# Substitutions in a minibinder against a Hyphomicrobiales heme-binding protein

The target was a heme-binding protein from Hyphomicrobiales, possibly a single domain of it.

Target sequence: MLATKTALTLEAARTIAAACDKEARSRGLKLVIAIVDDGGHLVLLHRDDNAQVGSVEIATLKARTAVLFRRDTLDFQKVVEGEGRFALLCIPNGVPLDGGVLLRSGSEIIGAIGVSGASDEEDGDIGRIGAAALATACAID

Starting binder sequence: HRLRTLADLKAVVLEHLPRLVEELREEYRARRRAEGLEDDEEEDREAVREQLVQAFRTNVAAYAAQEPEPVDDEAFWRRMAAAVDREVAGR

Computed backbone of the complex, before any changes:
Amino acid sequence: MLATKTALTLEAARTIAAACDKEARSRGLKLVIAIVDDGGHLVLLHRDDNAQVGSVEIATLKARTAVLFRRDTLDFQKVVEGEGRFALLCIPNGVPLDGGVLLRSGSEIIGAIGVSGASDEEDGDIGRIGAAALATACAID
Amino acid sequence: HRLRTLADLKAVVLEHLPRLVEELREEYRARRRAEGLEDDEEEDREAVREQLVQAFRTNVAAYAAQEPEPVDDEAFWRRMAAAVDREVAGR
């Protein structure tokens, strides 16, 4: 039997990225924002003209890490720091660094945001603002 | 344990490397035995080395992206790769 699922659209990704960019500009941050669907496939990449090019790969990786482990990368980071579980640093193609934030519809994971270019806390804050913008946009529709 | 900066990452990795190597070696050994295969310490050592080198390369890049100025990680990377080789070769 087949199931239905909620899919992240490009329109939603644009709304998220605009909110992230607006907040990044207000803070003077030069960031890369990557948005992936629930399979970890890139839907939108937003690179500030002055962001480090290396942040493209890292933002994408943070987003993919979040969907792969079905948790914000901050939660992953806290486990490594708080429990000393450093073997988690050895996971291929994953990073336990704040800046990867799940996108949800209710309890359903529909994708993730990845943010890179500033401190881990700043990256994470921007990502969480983007996730909140999605929730607001869906409530209006 | 602080793990916020590139310097934190470097310190944590170097301090805990022997434990990380042994944990991974045991995982590969256990996996091989669970599949009914004979022990192969050399193949397991090679797999551990590859996994650690790839994972650390990725994490160093991720933490370096947080730095406000460019970071030259070549010296650290050489130290790390050499340390992994030594630990993997040990017993």
């Amino acid at each position: 039997m087949l199931a239905t699922k909620t899919a992240l659209t490009l329109e939603a990704a644009r709304t998220i990225a605009a909110a992230c960019d607006k907040e990044a500009r207000s803070r003077g941050l030069k960031l890369v924002i990557a948005i992936v669907d629930d399979g970890g496939h890139l839907v939108l990449l937003h690179r500030d003209d002055n962001a480090q090019v290396g942040s493209v790969e890292i933002a994408t990786l943070k987003a993919r890490t979040a969907v792969l482990f079905r948790r914000d990368t901050l939660d992953f980071q806290k486990v490594v720091e708080g429990e000393g579980r450093f073997a988690l640093l050895c996971i291929p193609n994953g990073v336990p660094l704040d800046g990867g934030v799940l996108l949800r519809s209710g309890s359903e994971i529909i994708g993730a945001i990845g943010v890179s270019g500033a401190s881990d806390e700043e990256d994470g804050d921007i990502g969480r603002i983007g996730a909140a913008a999605l929730a607001t946009a869906c409530a209006i529709d | 344990h602080r793990l916020r900066t590139l310097a934190d990452l470097k310190a944590v990795v170097l301090e805990h490397l022997p434990r990380l190597v042994e944990e991974l070696r045991e995982e590969y050994r256990a996996r091989r035995r669970a599949e009914g295969l004979e022990d192969d310490e050399e193949e397991d050592r090679e797999a551990v080395r590859e996994q650690l080198v790839q994972a650390f390369r990725t994490n160093v890049a991720a933490y370096a992206a947080q730095e406000p100025e460019p970071v030259d990680d070549e010296a650290f990377w050489r130290r790390m790769a050499a340390a992994v080789d030594r630990e993997v070769a040990g017993r």

All structures and binding outcomes described here were computed, and none was measured.

## Binder helix 1 and the N-terminal loop

Trial 1 introduced p.Leu20Pro, which was predicted to be harmful. Leu20, in binder helix 1, had packed against target Phe86, Ala87 and Cys90, whereas the proline variant could not be placed reliably on the target. Proline lacks the backbone amide hydrogen that a helix needs, so it may have distorted the helix facing this patch.

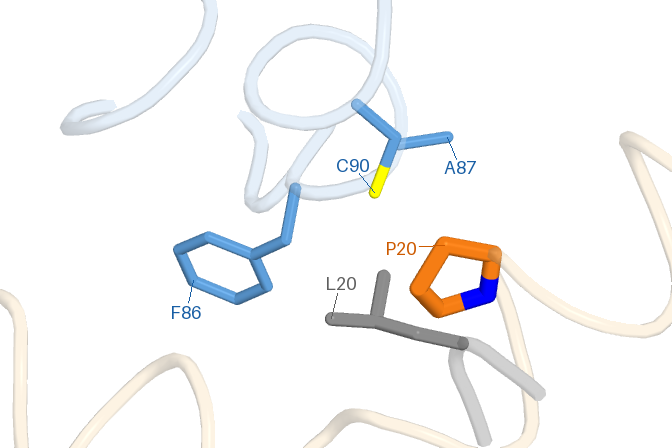
Close-up of p.Leu20Pro with target Phe86, Ala87 and Cys90, showing the old side chain in gray, the new one in orange and target residues in blue. Dashes in these pictures mark polar contacts in a single prediction; the text follows the consensus of the predictions, so the two can differ.

With p.Leu3Glu in trial 2, predicted affinity fell sharply. Leu3, in the binder's N-terminal loop, had rested on target Val80, Glu81 and Leu89, and the variant had no dependable binding mode. A carboxylate probably suited neither the nonpolar side chains there nor the negative charge of target Glu81.

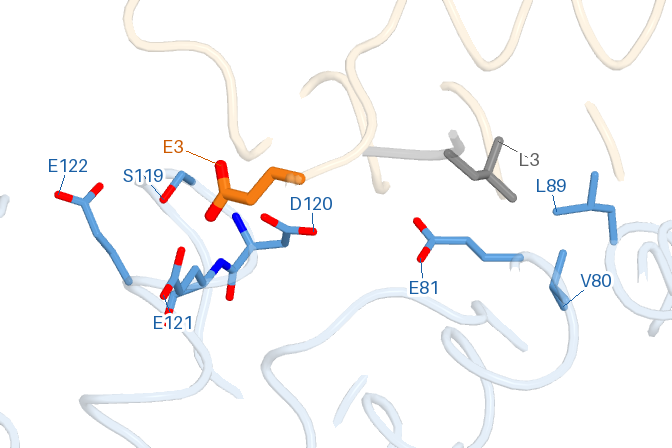
The p.Leu3Glu variant laid onto the earlier design's pose, with target Val80, Glu81, Leu89 and Ser119 to Glu122.

Trial 3 made p.Leu3Ile, and predicted affinity stayed about level, so the starting design remained the best design so far. Isoleucine packed against target Glu81 and Phe86 instead of leucine's set of partners, and its backbone hydrogen-bonded to Glu81. Binder Arg4 lost its salt bridges to target Glu81 and Asp120 at no evident net cost. Position 3 seemed to need nonpolar character more than an exact shape.

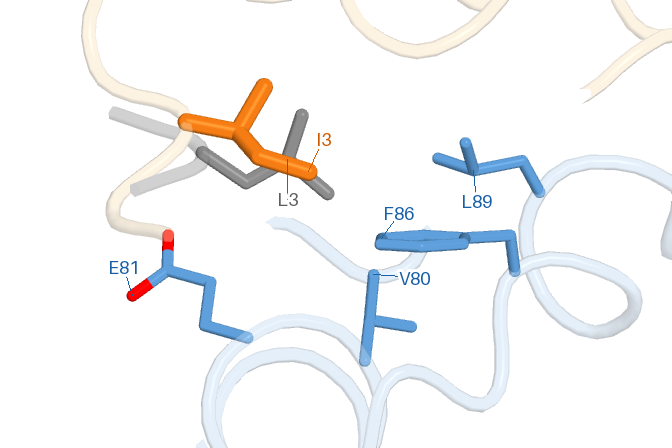
Close-up of p.Leu3Ile with target Val80, Glu81, Phe86 and Leu89.

## The surface from target Phe86 to Pro96

In trial 4, p.Asn59Phe came out behind in the prediction. Asn59, in binder helix 2, had hydrogen-bonded to the backbone of target Leu89. Phenylalanine packed against target Leu89 and Pro96 but could not supply that bond. Binder Gln66 gained contact with target Ala118, while the Arg4 salt bridges and the packing of binder Leu9 on target Leu89 disappeared. The added nonpolar surface apparently did not make up for losing a polar partner for the target backbone.

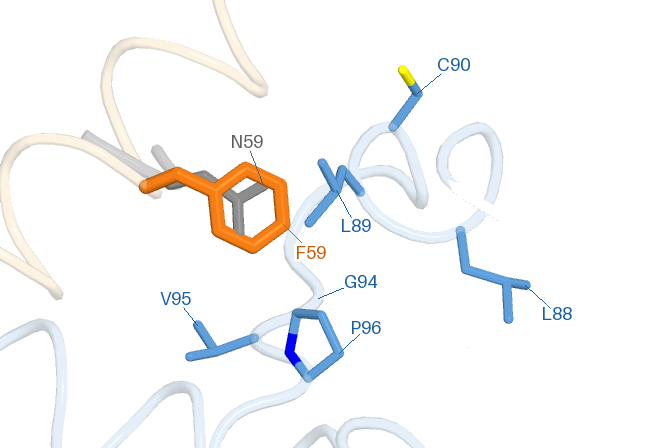
Close-up of p.Asn59Phe with target Leu88 to Cys90 and Gly94 to Pro96.

The substitution in trial 5, p.Leu24Gln, was predicted to be harmless but brought no gain. Glutamine touched target Cys90 from binder helix 1, as leucine had, although binder Gln51 lost its hydrogen bond to the Cys90 backbone. Tolerance of an amide suggested that position 24 lay at the rim of the patch, where a polar tip could reach water.

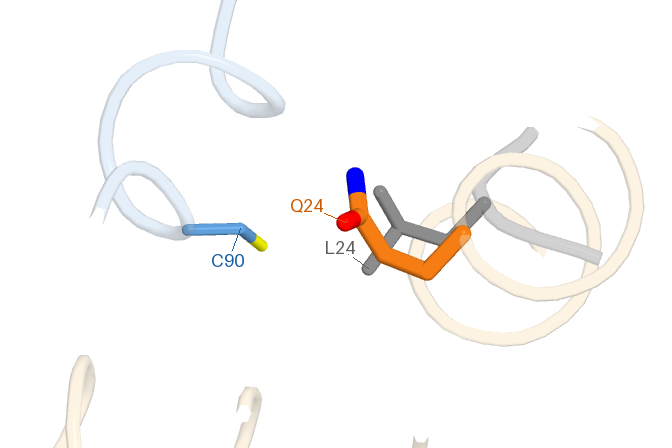
Close-up of p.Leu24Gln with target Cys90.

Trial 6 tested p.His1Ala, which was expected neither to help nor to hurt. The binder's terminal histidine had leaned on target Phe86, while alanine instead made a main-chain hydrogen bond with the backbone of target Glu81. Such a bond needs no particular side chain, and the ring appeared dispensable.

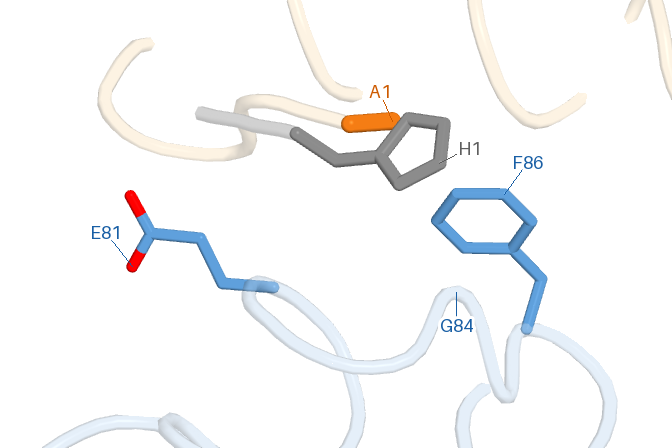
Close-up of p.His1Ala with target Glu81, Gly84 and Phe86.

Predicted affinity fell in trial 7, with p.Phe56Tyr. Phe56, in binder helix 2, had packed against target Cys90, but tyrosine kept no stable contact with the target. Binder Leu52 also came off Cys90, binder Ala62 left target Val95, and the salt bridge from binder Arg4 to target Glu81 was lost. The added hydroxyl may have been hard to accommodate in a close-fitting, nonpolar site.

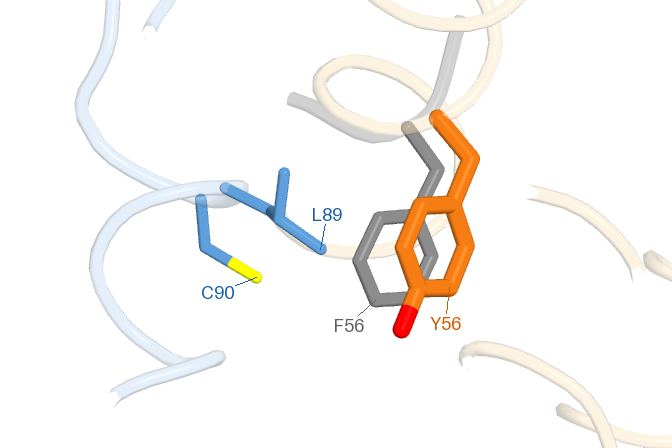
Close-up of p.Phe56Tyr with target Leu89 and Cys90.

In trial 8, p.Gln51Phe was expected to hurt binding. Gln51, in binder helix 2, had hydrogen-bonded to the backbone of target Cys90 and packed against target Pro92. With phenylalanine, the placement of the binder became uncertain. That hydrogen bond had been lost with little effect in trial 5, so the bulk and rigidity of the ring may have mattered as much as the missing amide.

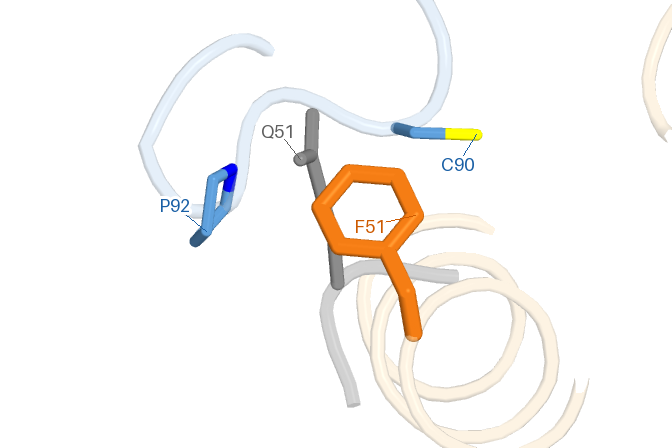
Close-up of p.Gln51Phe with target Cys90 and Pro92.

Trial 9 introduced p.Asn59Gln, which came out ahead in the prediction and was carried forward in the best design so far. Where asparagine had bonded to the backbone of target Leu89, glutamine reached the backbone of target Gly94 and packed against Leu89 and Val95. Binder Gln54 and Ala55 also settled against target Pro92, and binder Thr58 hydrogen-bonded to its backbone. The extra methylene plausibly added packing while preserving the polar tip that phenylalanine had lacked.

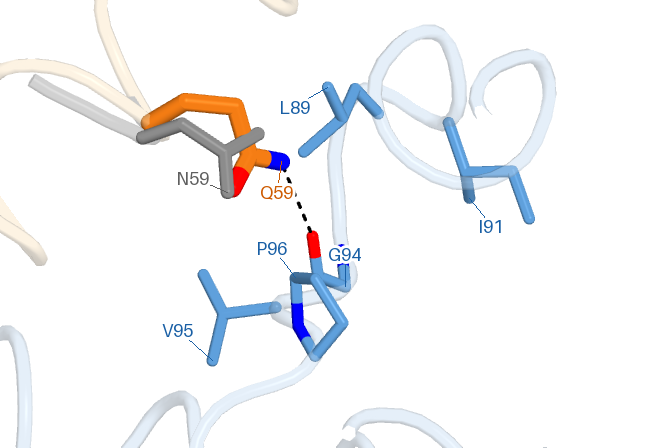
Close-up of p.Asn59Gln with target Leu89, Ile91, Gly94, Val95 and Pro96.

With p.Leu20Ser in trial 10, predicted affinity was essentially unchanged, and the substitution was not kept. Serine only grazed target Cys90, giving up leucine's packing on target Phe86 and Ala87. Binder Gln51 gained contact with target Pro92, while binder Ala55 and Thr58 lost theirs and binder His1 left Phe86. Since the leucine side chain could be spared, the proline result in trial 1 more likely reflected a disturbed backbone.

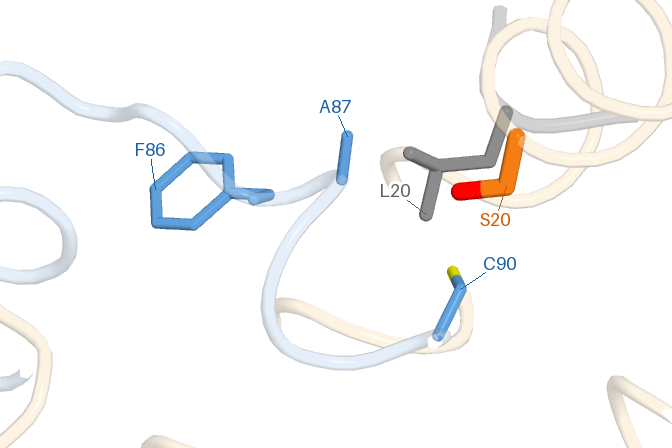
Close-up of p.Leu20Ser with target Phe86, Ala87 and Cys90.

## Binder helices 2 and 3

The substitution p.Asp73Thr, in trial 11, was predicted to be helpful and joined Gln59 in the best design so far. Neither residue at this position in binder helix 3 made lasting contact with the target, and binder Gln54, Ala55 and Thr58 lost their contacts with target Pro92. The contacts therefore did not explain the gain, although they suggested that these Pro92 interactions were not essential.

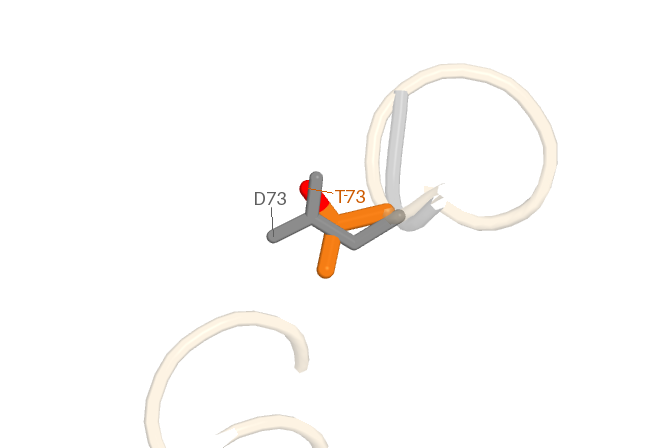
Close-up of p.Asp73Thr, with no target residue near enough to be drawn.

Trial 12 made p.Val53Leu, which came out about even in the prediction and was set aside. Although position 53 lay in binder helix 2, beside the interface residue Leu52, neither valine nor leucine engaged the target steadily. Exchanging one aliphatic side chain for another there probably left the binding face as it was.

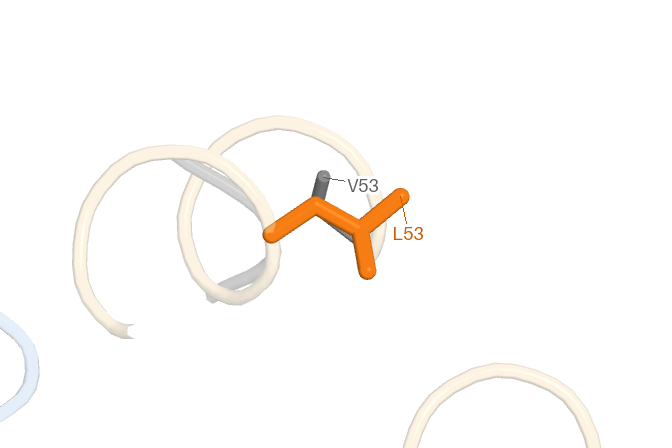
Close-up of p.Val53Leu, with no target residue in range.

Predicted affinity rose in trial 13 with p.Phe76Tyr, which was added to the best design so far. This position in binder helix 3 had no persistent target contact before or after, so the contacts offered no explanation. An effect on the binder's own fold was possible but not established. The same chemical change had been unfavorable at position 56, which faced target Cys90.

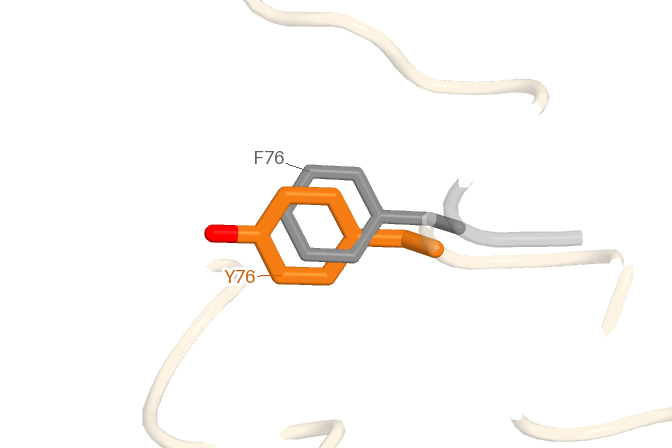
Close-up of p.Phe76Tyr, with no target residue close enough to appear.

## The patch at target Leu89 and Cys90

In trial 14, p.Phe56His was predicted to be very harmful. Histidine failed to keep phenylalanine's packing on target Cys90. Binder Leu20 also lost contact with target Phe86, and binder Thr58 with target Asn93. Both tyrosine and histidine had thus fared worse here, suggesting that an aromatic ring was not enough and that the site favored a fully nonpolar one.

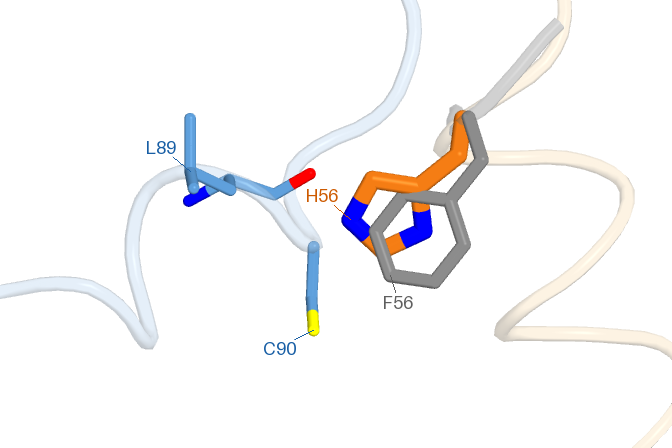
Close-up of p.Phe56His with target Leu89 and Cys90.

Trial 15 introduced p.Leu52Glu, and the design came out far behind in the prediction. Leu52, in binder helix 2, had packed against target Cys90, whereas glutamate found no stable partner on the target. The binder shifted position, and its His1 and Thr58 lost contact with target Phe86 and Asn93, respectively. Burying a charge beside the cysteine would cost favorable interactions with water, which may explain the movement.

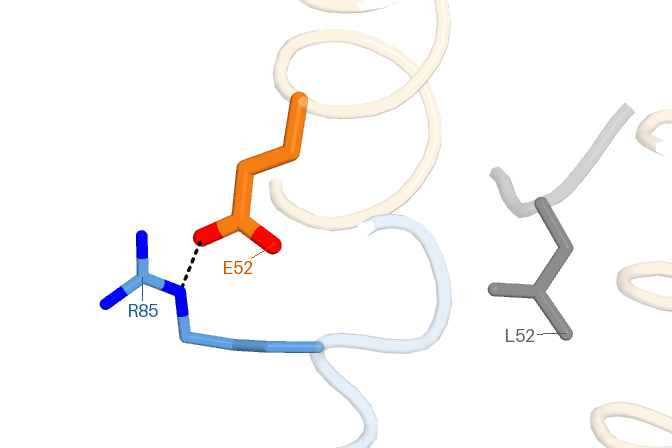
Close-up of p.Leu52Glu with target Arg85, showing the old binder laid onto the new pose.

The substitution p.Leu9Val, in trial 16, left predicted affinity much the same and was not retained. Leu9, in binder helix 1, had reached target Leu89, but the shorter valine no longer held that contact. Binder Leu3 and Leu20 came off target Phe86, while binder Gln54 regained target Pro92. The Leu9 contact appeared to be a minor one.

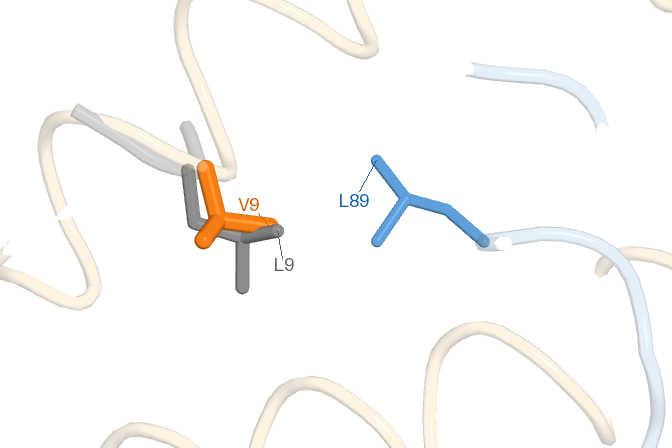
Close-up of p.Leu9Val with target Leu89.

In trial 17, p.Ala55Lys was expected to hurt binding severely. Ala55, in binder helix 2, had sat against target Cys90. Lysine touched more of the target, packing on Leu89, Cys90 and Ile91 and hydrogen-bonding to the backbones of Ile91 and Gly94. However, binder Gln51 lost its hold on target Cys90 and Pro92, and binder Leu20 left target Phe86. A long, charged side chain probably crowded a space suited to a methyl group, outweighing its new contacts.

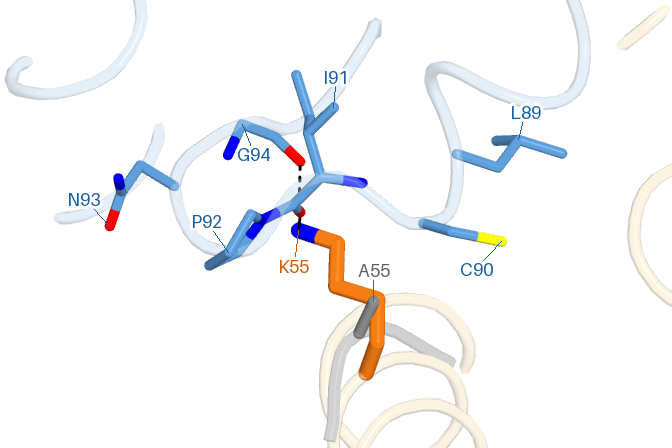
Close-up of p.Ala55Lys with target Leu89 to Gly94.

## The resulting design

The best design overall came from trial 13 and carried p.Asn59Gln, p.Asp73Thr and p.Phe76Tyr. It came out far ahead of the starting design in the prediction, and its interface was modelled with confidence.

Final binder sequence: HRLRTLADLKAVVLEHLPRLVEELREEYRARRRAEGLEDDEEEDREAVREQLVQAFRTQVAAYAAQEPEPVDTEAYWRRMAAAVDREVAGR

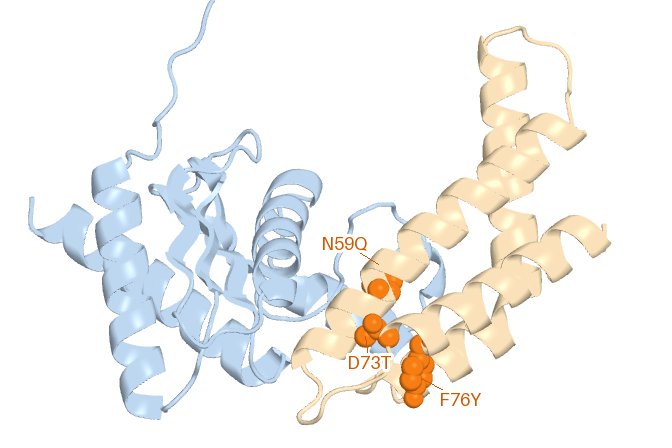
The whole final complex, with the target in pale blue, the binder in pale orange and the side chains that differ from the start as orange spheres.

## What this target wants from a binder

The predictions favored a close, nonpolar fit around target Cys90, made by binder Leu52, Phe56 and a small residue, alanine, at position 55. Beside this patch they favored flexible amides able to bond to the target backbone: Gln51 at target Cys90 and Gln59 at target Gly94. At binder position 3, near target Glu81, Phe86 and Leu89, leucine and isoleucine served about equally.

Binder Val12 and His16 also covered target Phe86, while binder Ala62, Tyr63 and Gln66 extended the interface over target Ile58, Val95, Leu97, Ser119 and Asp120, but none of these positions was varied. Binder positions 1, 9, 20 and 24 tolerated smaller or more polar residues, and the Arg4 salt bridges were absent from the final model. Away from the interface, Thr73 and Tyr76 were favored for reasons that remained unclear.

The predictions disfavored glutamate at binder position 3 or 52, lysine at 55, rings bearing polar groups at 56, phenylalanine in place of the amide at 51 or 59, and proline at 20 in helix 1.